The target was a DUF4115 domain-containing protein from Chromobacteriaceae, possibly a single domain of it.

Target sequence: MADAASGHIQLNAQQAAWISVIDATGKKLQYGTLEAGSSKELTGTPPFQLKIGNAAQVQLSFNGQPVALTDKIRGTTAKIELK

Starting antibody Fv, with VH and VL each numbered sequentially: VH: EVQLQQSGPELVQPGASVKISCKTSGYTFTIKDMHWVKQSHGKSLEWIGGISTANGEASYKQSFKDKATLTVDKSSSTAYMELNSLTSEDSAVYYCATFNFLYWGQGTLVTVSA VL: DILLTQSPAILSVSPGERVSFSCRASQSVSNDLHWFQQRINGSPRLLIEYTKALQSGIPSRFSGSGSGTDFTLTINSVESEDIADYYCQQDYSDPVTFGSGTKLEIK

Predicted starting complex, target first:
């Protein structure tokens, strides 16, 4: 079988945010604090498991498309799977 | 270095209340929610609830909604759990945990005895 | 609530042996299954997130596998420092729940 296609994630943190991004192989593509005003681009194997602290201050795109976090926020943390 | 320092052990009578503190250091208090977990003697871990450290909104496991009240104090970077109407069933070690259960406090033993 | 059943309750093995811990969920939790170690008088310690993602500082002899409802934690060659209770946890569906635990004993 062919491997799953790669996925591309972009994160922009307006304020400091602790972010965890783990891909299907268990690789931690991001695991730590993004500083205020920083951005990060990640490539890995879908599905991805994301936990985003301070989520109201983070913008997320997947494969070039904005992903809304508002409906996924509980407390300060958004939890989302990207396929 | 992230640290969660809990208040000391409590020996209380049935019907009383107790308030456990969890003081944090080594990170910005408001970036991660705080969770509370009960571990009864020789038993598994039971999630009590969680609280947004940014806005103070709490959620609870249904069985704890009338037992536990979670609060935070941003100015001291401290989370609190109050347990009311204590019975012997509430005797346990109680933990605070953050960063999705990556960091844990040392636990607070609550003993309820007549 | 999602029930996590761990088996067996006690594992008793010799140093150097391979050991596996079983965790079965009452319904699918996808890969949102995590493993914790708790030594006597200690706080729980996160070992593995999302089935197989090893935490920093955890020895490579620990590994995880499974999906859906059946999950396994494996220690490839048990060491004396591994004496502890081991718990699985799901965070797929509210409320967060933990398994019943497996105690590892070393002969």
């Amino acid at each position: 079988m062919a491997d799953a296609a790669s996925g591309h994630i972009q994160l922009n943190a307006q304020q400091a945010a602790w972010i965890s991004v783990i891909d299907a192989t268990g690789k931690k593509l991001q695991y730590g604090t993004l500083e205020a005003g920083s951005s990060k681009e990640l490539t890995g194997t879908p599905p991805f498991q994301l936990k985003i602290g301070n989520a109201a201050q983070v913008q997320l795109s997947f494969n070039g498309q904005p992903v809304a976090l508002t409906d996924k926020i509980r407390g300060t943390t958004a939890k989302i799977e990207l396929k | 270095e992230v640290q969660l320092q809990q208040s000391g052990p409590e020996l209380v009578q049935p019907g009383a209340s107790v308030k456990i503190s969890c003081k944090t250091s080594g990170y910005t208090f408001t970036i991660k929610d705080m969770h509370w977990v009960k571990q009864s003697h020789g038993k598994s871990l039971e999630w009590i609830g969680g609280i947004s450290t940014a806005n103070g909104e709490a959620s609870y496991k249904q069985s704890f909604k009338d037992k536990a009240t979670l609060t935070v104090d941003k100015s001291s970077s401290t989370a609190y759990m109050e347990l009311n109407s204590l019975t012997s069933e509430d005797s346990a070690v109680y933990y605070c945990a953050t960063f999705n259960f990556l960091y844990w406090g040392q636990g607070t033993l609550v003993t309820v005895s007549a | 609530d999602i029930l996590l059943t761990q088996s067996p309750a006690i594992l008793s093995v010799s140093p150097g042996e391979r050991v596996s811990f079983s965790c079965r969920a009452s319904q699918s939790v996808s890969n949102d299954l995590h493993w914790f170690q708790q030594r006597i008088n200690g706080s729980p310690r996160l070992l593995i997130e999302y089935t197989k993602a090893l935490q920093s500082g955890i020895p490579s002899r620990f590994s995880g596998s499974g999906s859906g409802t059946d999950f396994t934690l494996t220690i490839n060659s048990v060491e004396s420092e591994d004496i502890a209770d081991y718990y699985c946890q799901q965070d797929y569906s509210d409320p967060v729940t933990f398994g019943s635990g497996t105690k590892l004993e070393i002969k």

All structures and effects on binding reported here came from computation, not experiment.

In round 1, VH S52V in CDR-H2 decreased predicted affinity. Serine and valine both lay against target G75, so the contacts did not explain the drop, though a branched, nonpolar side chain may have suited this loop less than a small hydroxyl. The starting design remained the incumbent.

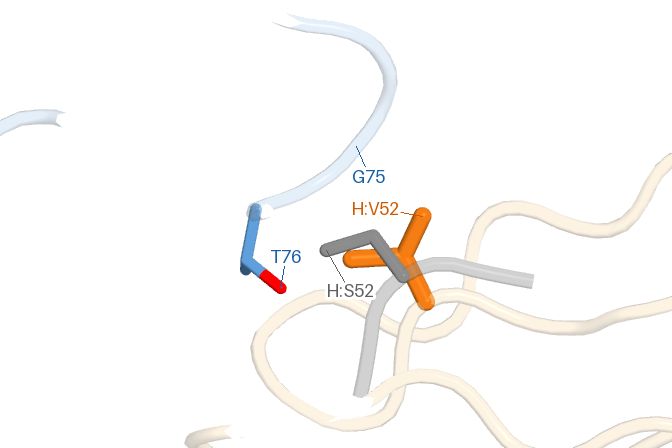
VH S52V near target G75 and T76, with the old side chain in gray, the new one in orange and target residues in blue. Each close-up shows one of several predicted models, with close polar atoms joined by dashes; only those that persist from model to model count as bonds in the text.

Round 2 made the framework mutation VL E49Y, which was predicted to diminish binding sharply. The glutamate had rested on target I22 and Y31 and hydrogen-bonded to Y31. The variant could not be placed reliably, so any reason was an inference: a bulky, neutral ring probably could not stand in for the carboxylate.

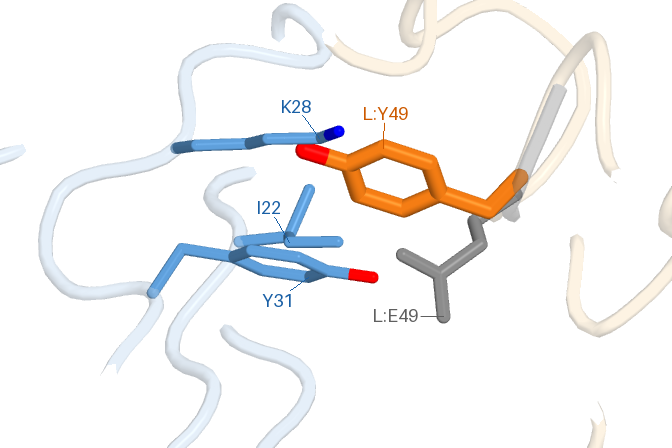
VL E49Y laid onto the earlier design's pose, with target I22, K28 and Y31.

With VL Y50R in CDR-L2, round 3 gave a design far less likely to bind, by the model. The tyrosine had covered target I22, Q49 and K51, while the arginine variant had no dependable pose. A positive charge so near target K51 was a plausible cause.

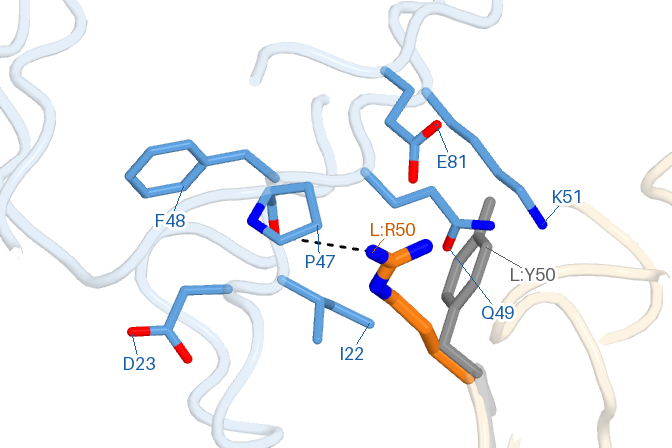
VL Y50R among target residues including I22, Q49 and K51.

Round 4 tested VH K32R in CDR-H1, and predicted affinity decreased. Like the lysine, arginine leaned on target W18, and it added a hydrogen bond to that residue's backbone. The contacts gave no reason for the loss, but they showed that an extra hydrogen bond need not help.

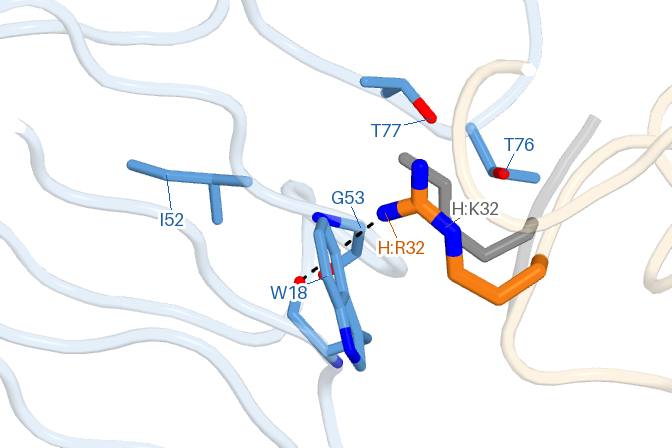
VH K32R with target W18, G53 and T77.

Round 5 combined VH D33S, VH S59D, VL A53V and VL L54R, for a large decrease in predicted affinity. In the incumbent, VH D33 hydrogen-bonded to target T76 and T77, VL A53 sat against target I22 and G26, and the VL L54 backbone bonded to target K28. VH S59 had no lasting contact. The variant's placement was uncertain. Lost threonine bonds, crowding by valine or an arginine near target K28 could each have contributed.

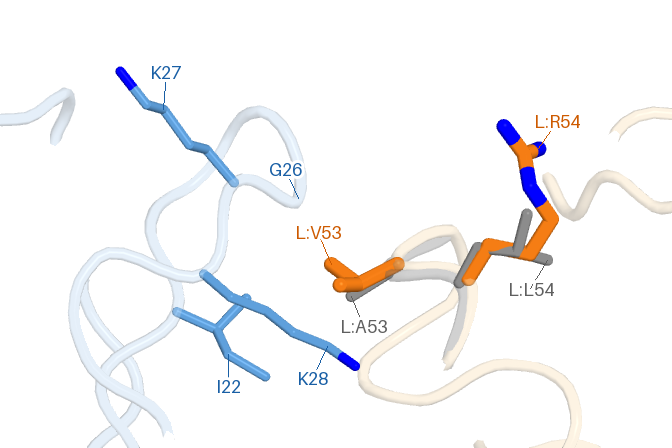
VL A53V and L54R laid onto the earlier design's pose, with target I22, G26, K27 and K28.

In round 6, VH N100Y and VL D94N together were predicted to boost binding, and the variant became the incumbent. In CDR-H3, the asparagine had touched only target K51, whereas tyrosine also reached T77 and K79. In CDR-L3, the salt bridge from VL D94 to target R74 became a hydrogen bond. Target K51 also changed its salt-bridge partner from VL D91 to VL E49. The broader packing may have helped, but neither mutation was tested alone.

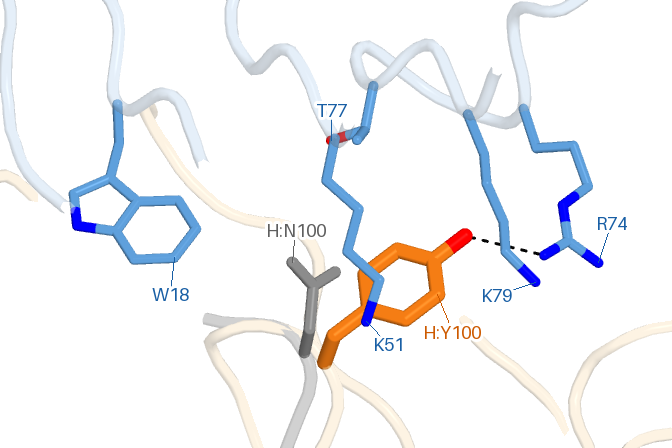
VH N100Y with target W18, K51, T77 and K79.

Round 7 paired VH D33N with VL Y50I and was predicted to diminish binding greatly. The aspartate had contacted target G75 and hydrogen-bonded to T76, and the tyrosine had spanned target I22, Q49 and K51. No trustworthy pose emerged. As in round 5, VH D33 had been replaced, which suggested that its carboxylate mattered, although the isoleucine could also have been responsible.

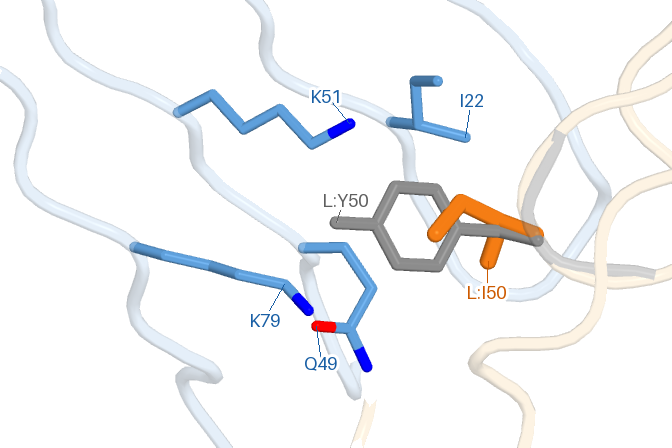
VL Y50I laid onto the earlier design's pose, with target I22, Q49, K51 and K79.

Round 8 brought VH K32V and VL Y50T, which increased predicted affinity and were carried forward. Valine kept the contact with target W18 and added T77. Threonine still met target I22 and Q49 but no longer reached K51. Hydrogen bonds appeared from VH D33 to target T77 and from VH S52 and the VH T53 backbone to target T76, while VL N94 lost its bond to target R74. A compact, neutral residue at VH 32 may have let VH settle closer to this loop, though the credit belonged to the pair.

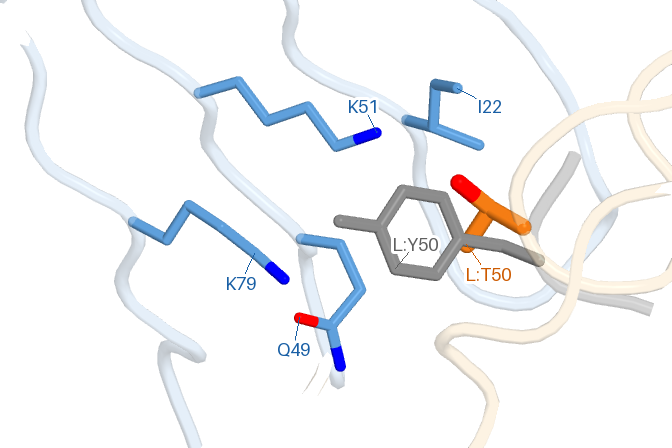
VL Y50T with target I22, Q49, K51 and K79.

Round 9 introduced VH A54H, VH Y100D, VH L102M and VL K52Y, and the design was much less likely to bind, by the model. VH H54 only grazed target T76, where alanine had packed and made a backbone hydrogen bond. VH D100 formed a salt bridge with target K51 but gave up the tyrosine's contacts with W18, T77, A78 and K79. VH M102 stayed on target Y31, and VL Y52 touched target A24 and G26 in place of T25 and G26. VL also lost contacts with target I22, Q49 and E81. New salt bridges, including one from VL E49 to target K28, evidently did not compensate, and no single mutation could be blamed.

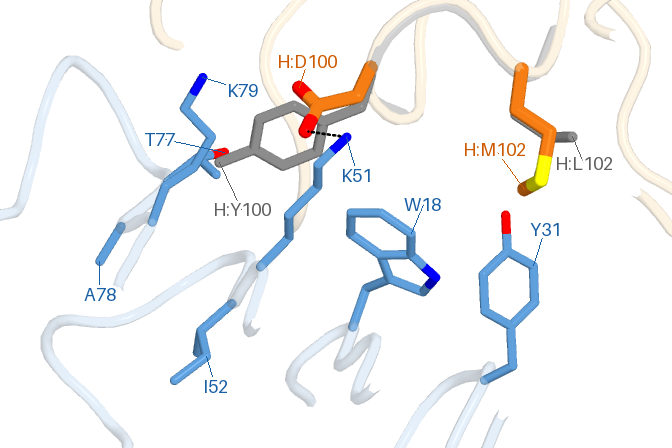
VH Y100D and L102M with target W18, Y31, K51, T77 and K79.

VH Y100S, alone in round 10, increased predicted affinity and gave a new incumbent. Serine kept the contacts with target W18 and K51 but dropped those with T77, A78 and K79, and the VH T53 and A54 backbones lost their bonds to target T76. The contacts did not account for the gain. It did show that this position could do without a large ring.

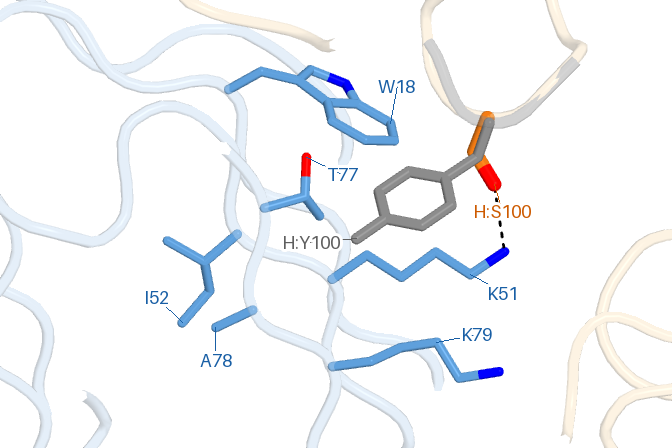
VH Y100S with target W18, K51, T77, A78 and K79.

In round 11, VH I31F with VL S30R was predicted to diminish binding. In CDR-H1, phenylalanine retained the contact with target A16 and the backbone bond to N54, but packed against T33 instead of N54. VH S100 also came off target W18. In CDR-L1, where serine had only brushed target Q49 and E81, arginine formed a salt bridge with E81 while approaching the like-charged K83. The altered packing may have outweighed the new charge pair.

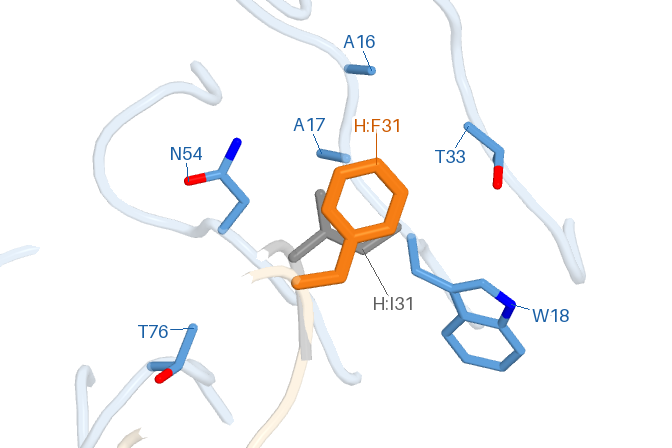
VH I31F with target A16, W18, T33 and N54.

Round 12 made the single CDR-L3 mutation VL D91S, and predicted affinity decreased steeply. The aspartate had formed salt bridges with target K51 and K79. Serine kept the backbone bond to K79 and hydrogen-bonded to it as well, but a neutral hydroxyl apparently could not replace a negative charge between these lysines.

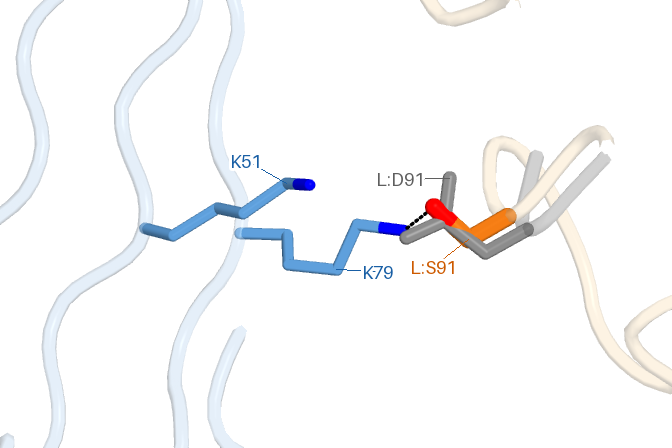
VL D91S with target K51 and K79.

VH I31N and VL S56Y, in round 13, left the design less likely to bind, by the model. Asparagine lost the isoleucine's packing on target A16 and N54 and its backbone bond to N54, leaving only glancing contacts. Tyrosine, like serine before it, hardly reached target K28. VL N94 gained a contact with target R74, but VL D91 let go of target K79 and VL N31 no longer packed against target Q49. The loss of nonpolar packing at VH 31 was a reasonable suspect.

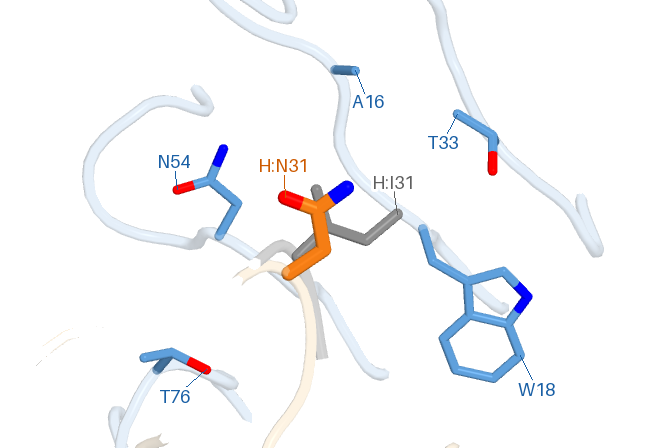
VH I31N with target A16, W18, N54 and T76.

Round 14 tried VH I31L with VH S100H, and predicted affinity was about unchanged, so the incumbent stayed. Leucine held on to target A16 but not N54, while histidine kept target W18 and K51 and added T77. Contacts from VH D33, VL N31 and VL L54 were also lost. Either both mutations were tolerated or their effects cancelled.

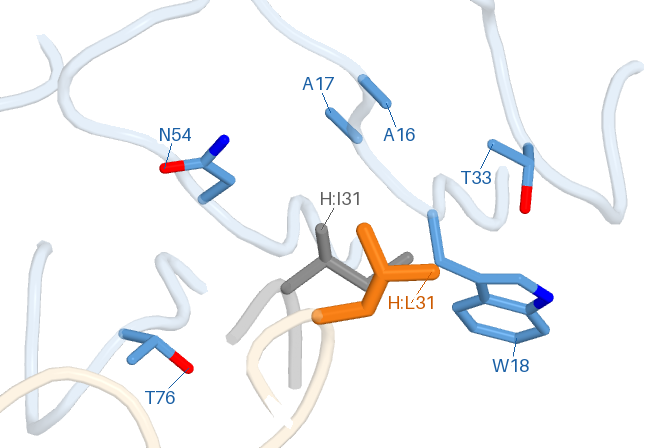
VH I31L with target A16, A17, W18 and N54.

In round 15, VH I31L with VL D32G made little difference to predicted binding and was not kept. Leucine moved from the isoleucine's site on target A16 and N54 to A17. Glycine in CDR-L1 removed a salt bridge to target K79, and VL D91 lost its own bridge to that lysine, while VL Y92 gained packing and a hydrogen bond with target E81. The K79 bridges thus seemed replaceable, hinting that the loss in round 12 owed more to target K51.

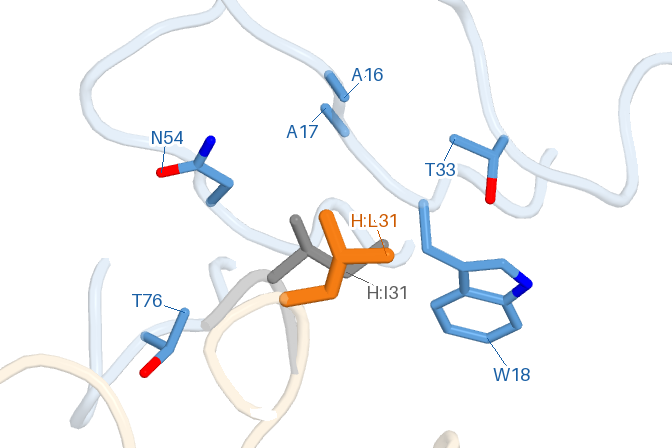
VH I31L with target A16, A17, T33 and N54.

Round 16 combined VL S30E, N31H, T50Y and L54T, which were predicted to boost binding and formed the new incumbent. The restored VL Y50 again reached target K51 as well as I22 and Q49, and VL T54 preserved the backbone bond to target K28. VL E49 switched its salt bridge from target K51 to K28. On the other side, VL E30 sat near the like-charged target E81, VL H31 lost the asparagine's hold on target Q49, and VL D91 lost its backbone bond to target K79. The tyrosine and the shifted bridge were plausible sources of the gain, but neither was isolated.

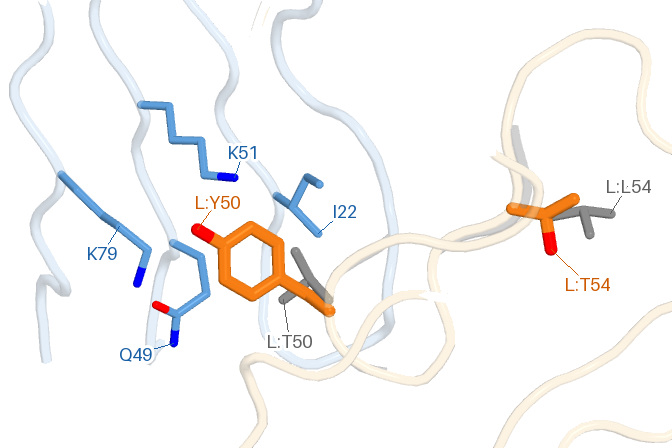
VL T50Y and L54T with target I22, Q49, K51 and K79.

Round 17 tested VL E49M, which decreased predicted affinity by a large margin. Methionine packed against target I22, K28 and Y31 but could make neither the salt bridge to K28 nor the hydrogen bond to Y31. VL Q55 also lost its bond to target K28, although VL D91 regained its backbone bond to target K79. Together with round 2, this suggested that the site needed the carboxylate and that packing alone was insufficient.

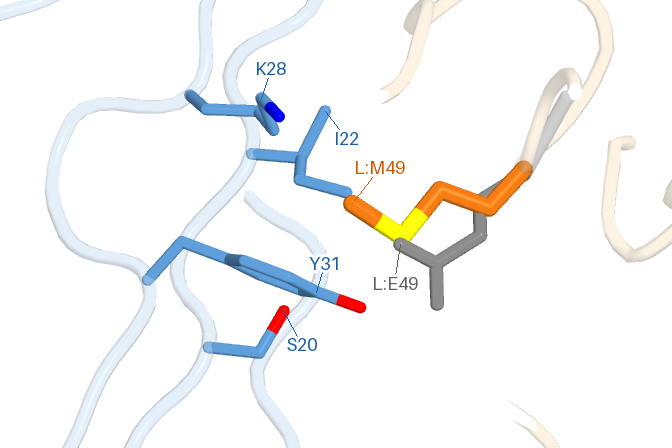
VL E49M with target S20, I22, K28 and Y31.

In round 18, VL E30R with VL Q55G was about as likely to bind as the incumbent, by the model, and was not adopted. Arginine turned the repulsion with target E81 into a salt bridge but came close to target K83. Glycine gave up the glutamine's hydrogen bonds to target K28 and Y31 and its packing on Y31. A gain and a loss may have balanced, or both may have been minor.

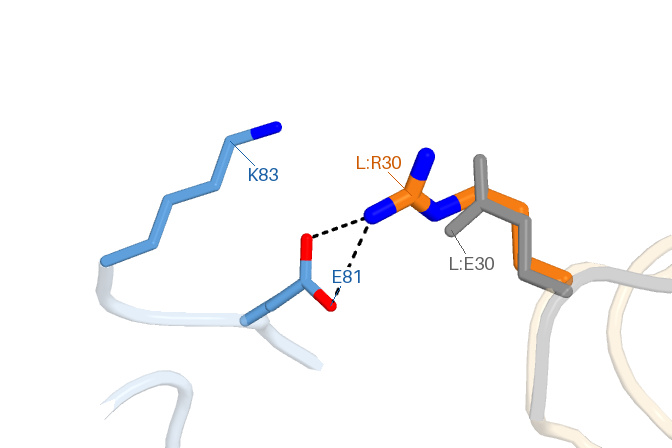
VL E30R with target E81 and K83.

The best design was the incumbent from round 16, with a confidently modelled interface and far higher predicted affinity than the start. It carried VH K32V and N100S and VL S30E, N31H, L54T and D94N, with VL 50 back at tyrosine.

Final sequence: VH: EVQLQQSGPELVQPGASVKISCKTSGYTFTIVDMHWVKQSHGKSLEWIGGISTANGEASYKQSFKDKATLTVDKSSSTAYMELNSLTSEDSAVYYCATFSFLYWGQGTLVTVSA VL: DILLTQSPAILSVSPGERVSFSCRASQSVEHDLHWFQQRINGSPRLLIEYTKATQSGIPSRFSGSGSGTDFTLTINSVESEDIADYYCQQDYSNPVTFGSGTKLEIK

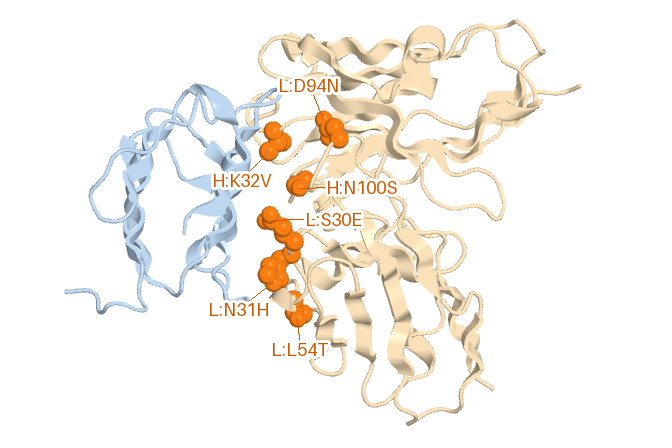
The final complex, with the target in pale blue, the binder in pale orange and side chains that differ from the start as orange spheres.

The predictions favored acidic residues facing the target's lysine-rich strands. The clearest cases were VL E49, which engaged target K28 and Y31, and VL D91, which paired with target K51 and K79. The salt bridges from VL D32 to target K79 and from VL D94 to target R74 appeared less important. At VL 50, tyrosine over target I22, Q49 and K51 was in the best design, and threonine was workable in combination.

On the VH side, the predictions favored compact residues: valine at VH 32 against target W18, and serine at VH 100 between target W18 and K51, where its hydroxyl bonded to K51 in the final model. An aliphatic residue suited VH 31, beside target A16. VH D33 and S52 supplied hydrogen bonds to the target's T76–T77 stretch, though the case for the aspartate rested on combined mutations. VH F99 on target W18 was never varied.

The changes to avoid, by these predictions, were neutralizing VL E49 or D91, placing arginine at VL 50 or VH 32, and putting valine at VH 52. Added contacts and salt bridges were not in themselves a reliable guide to higher predicted affinity.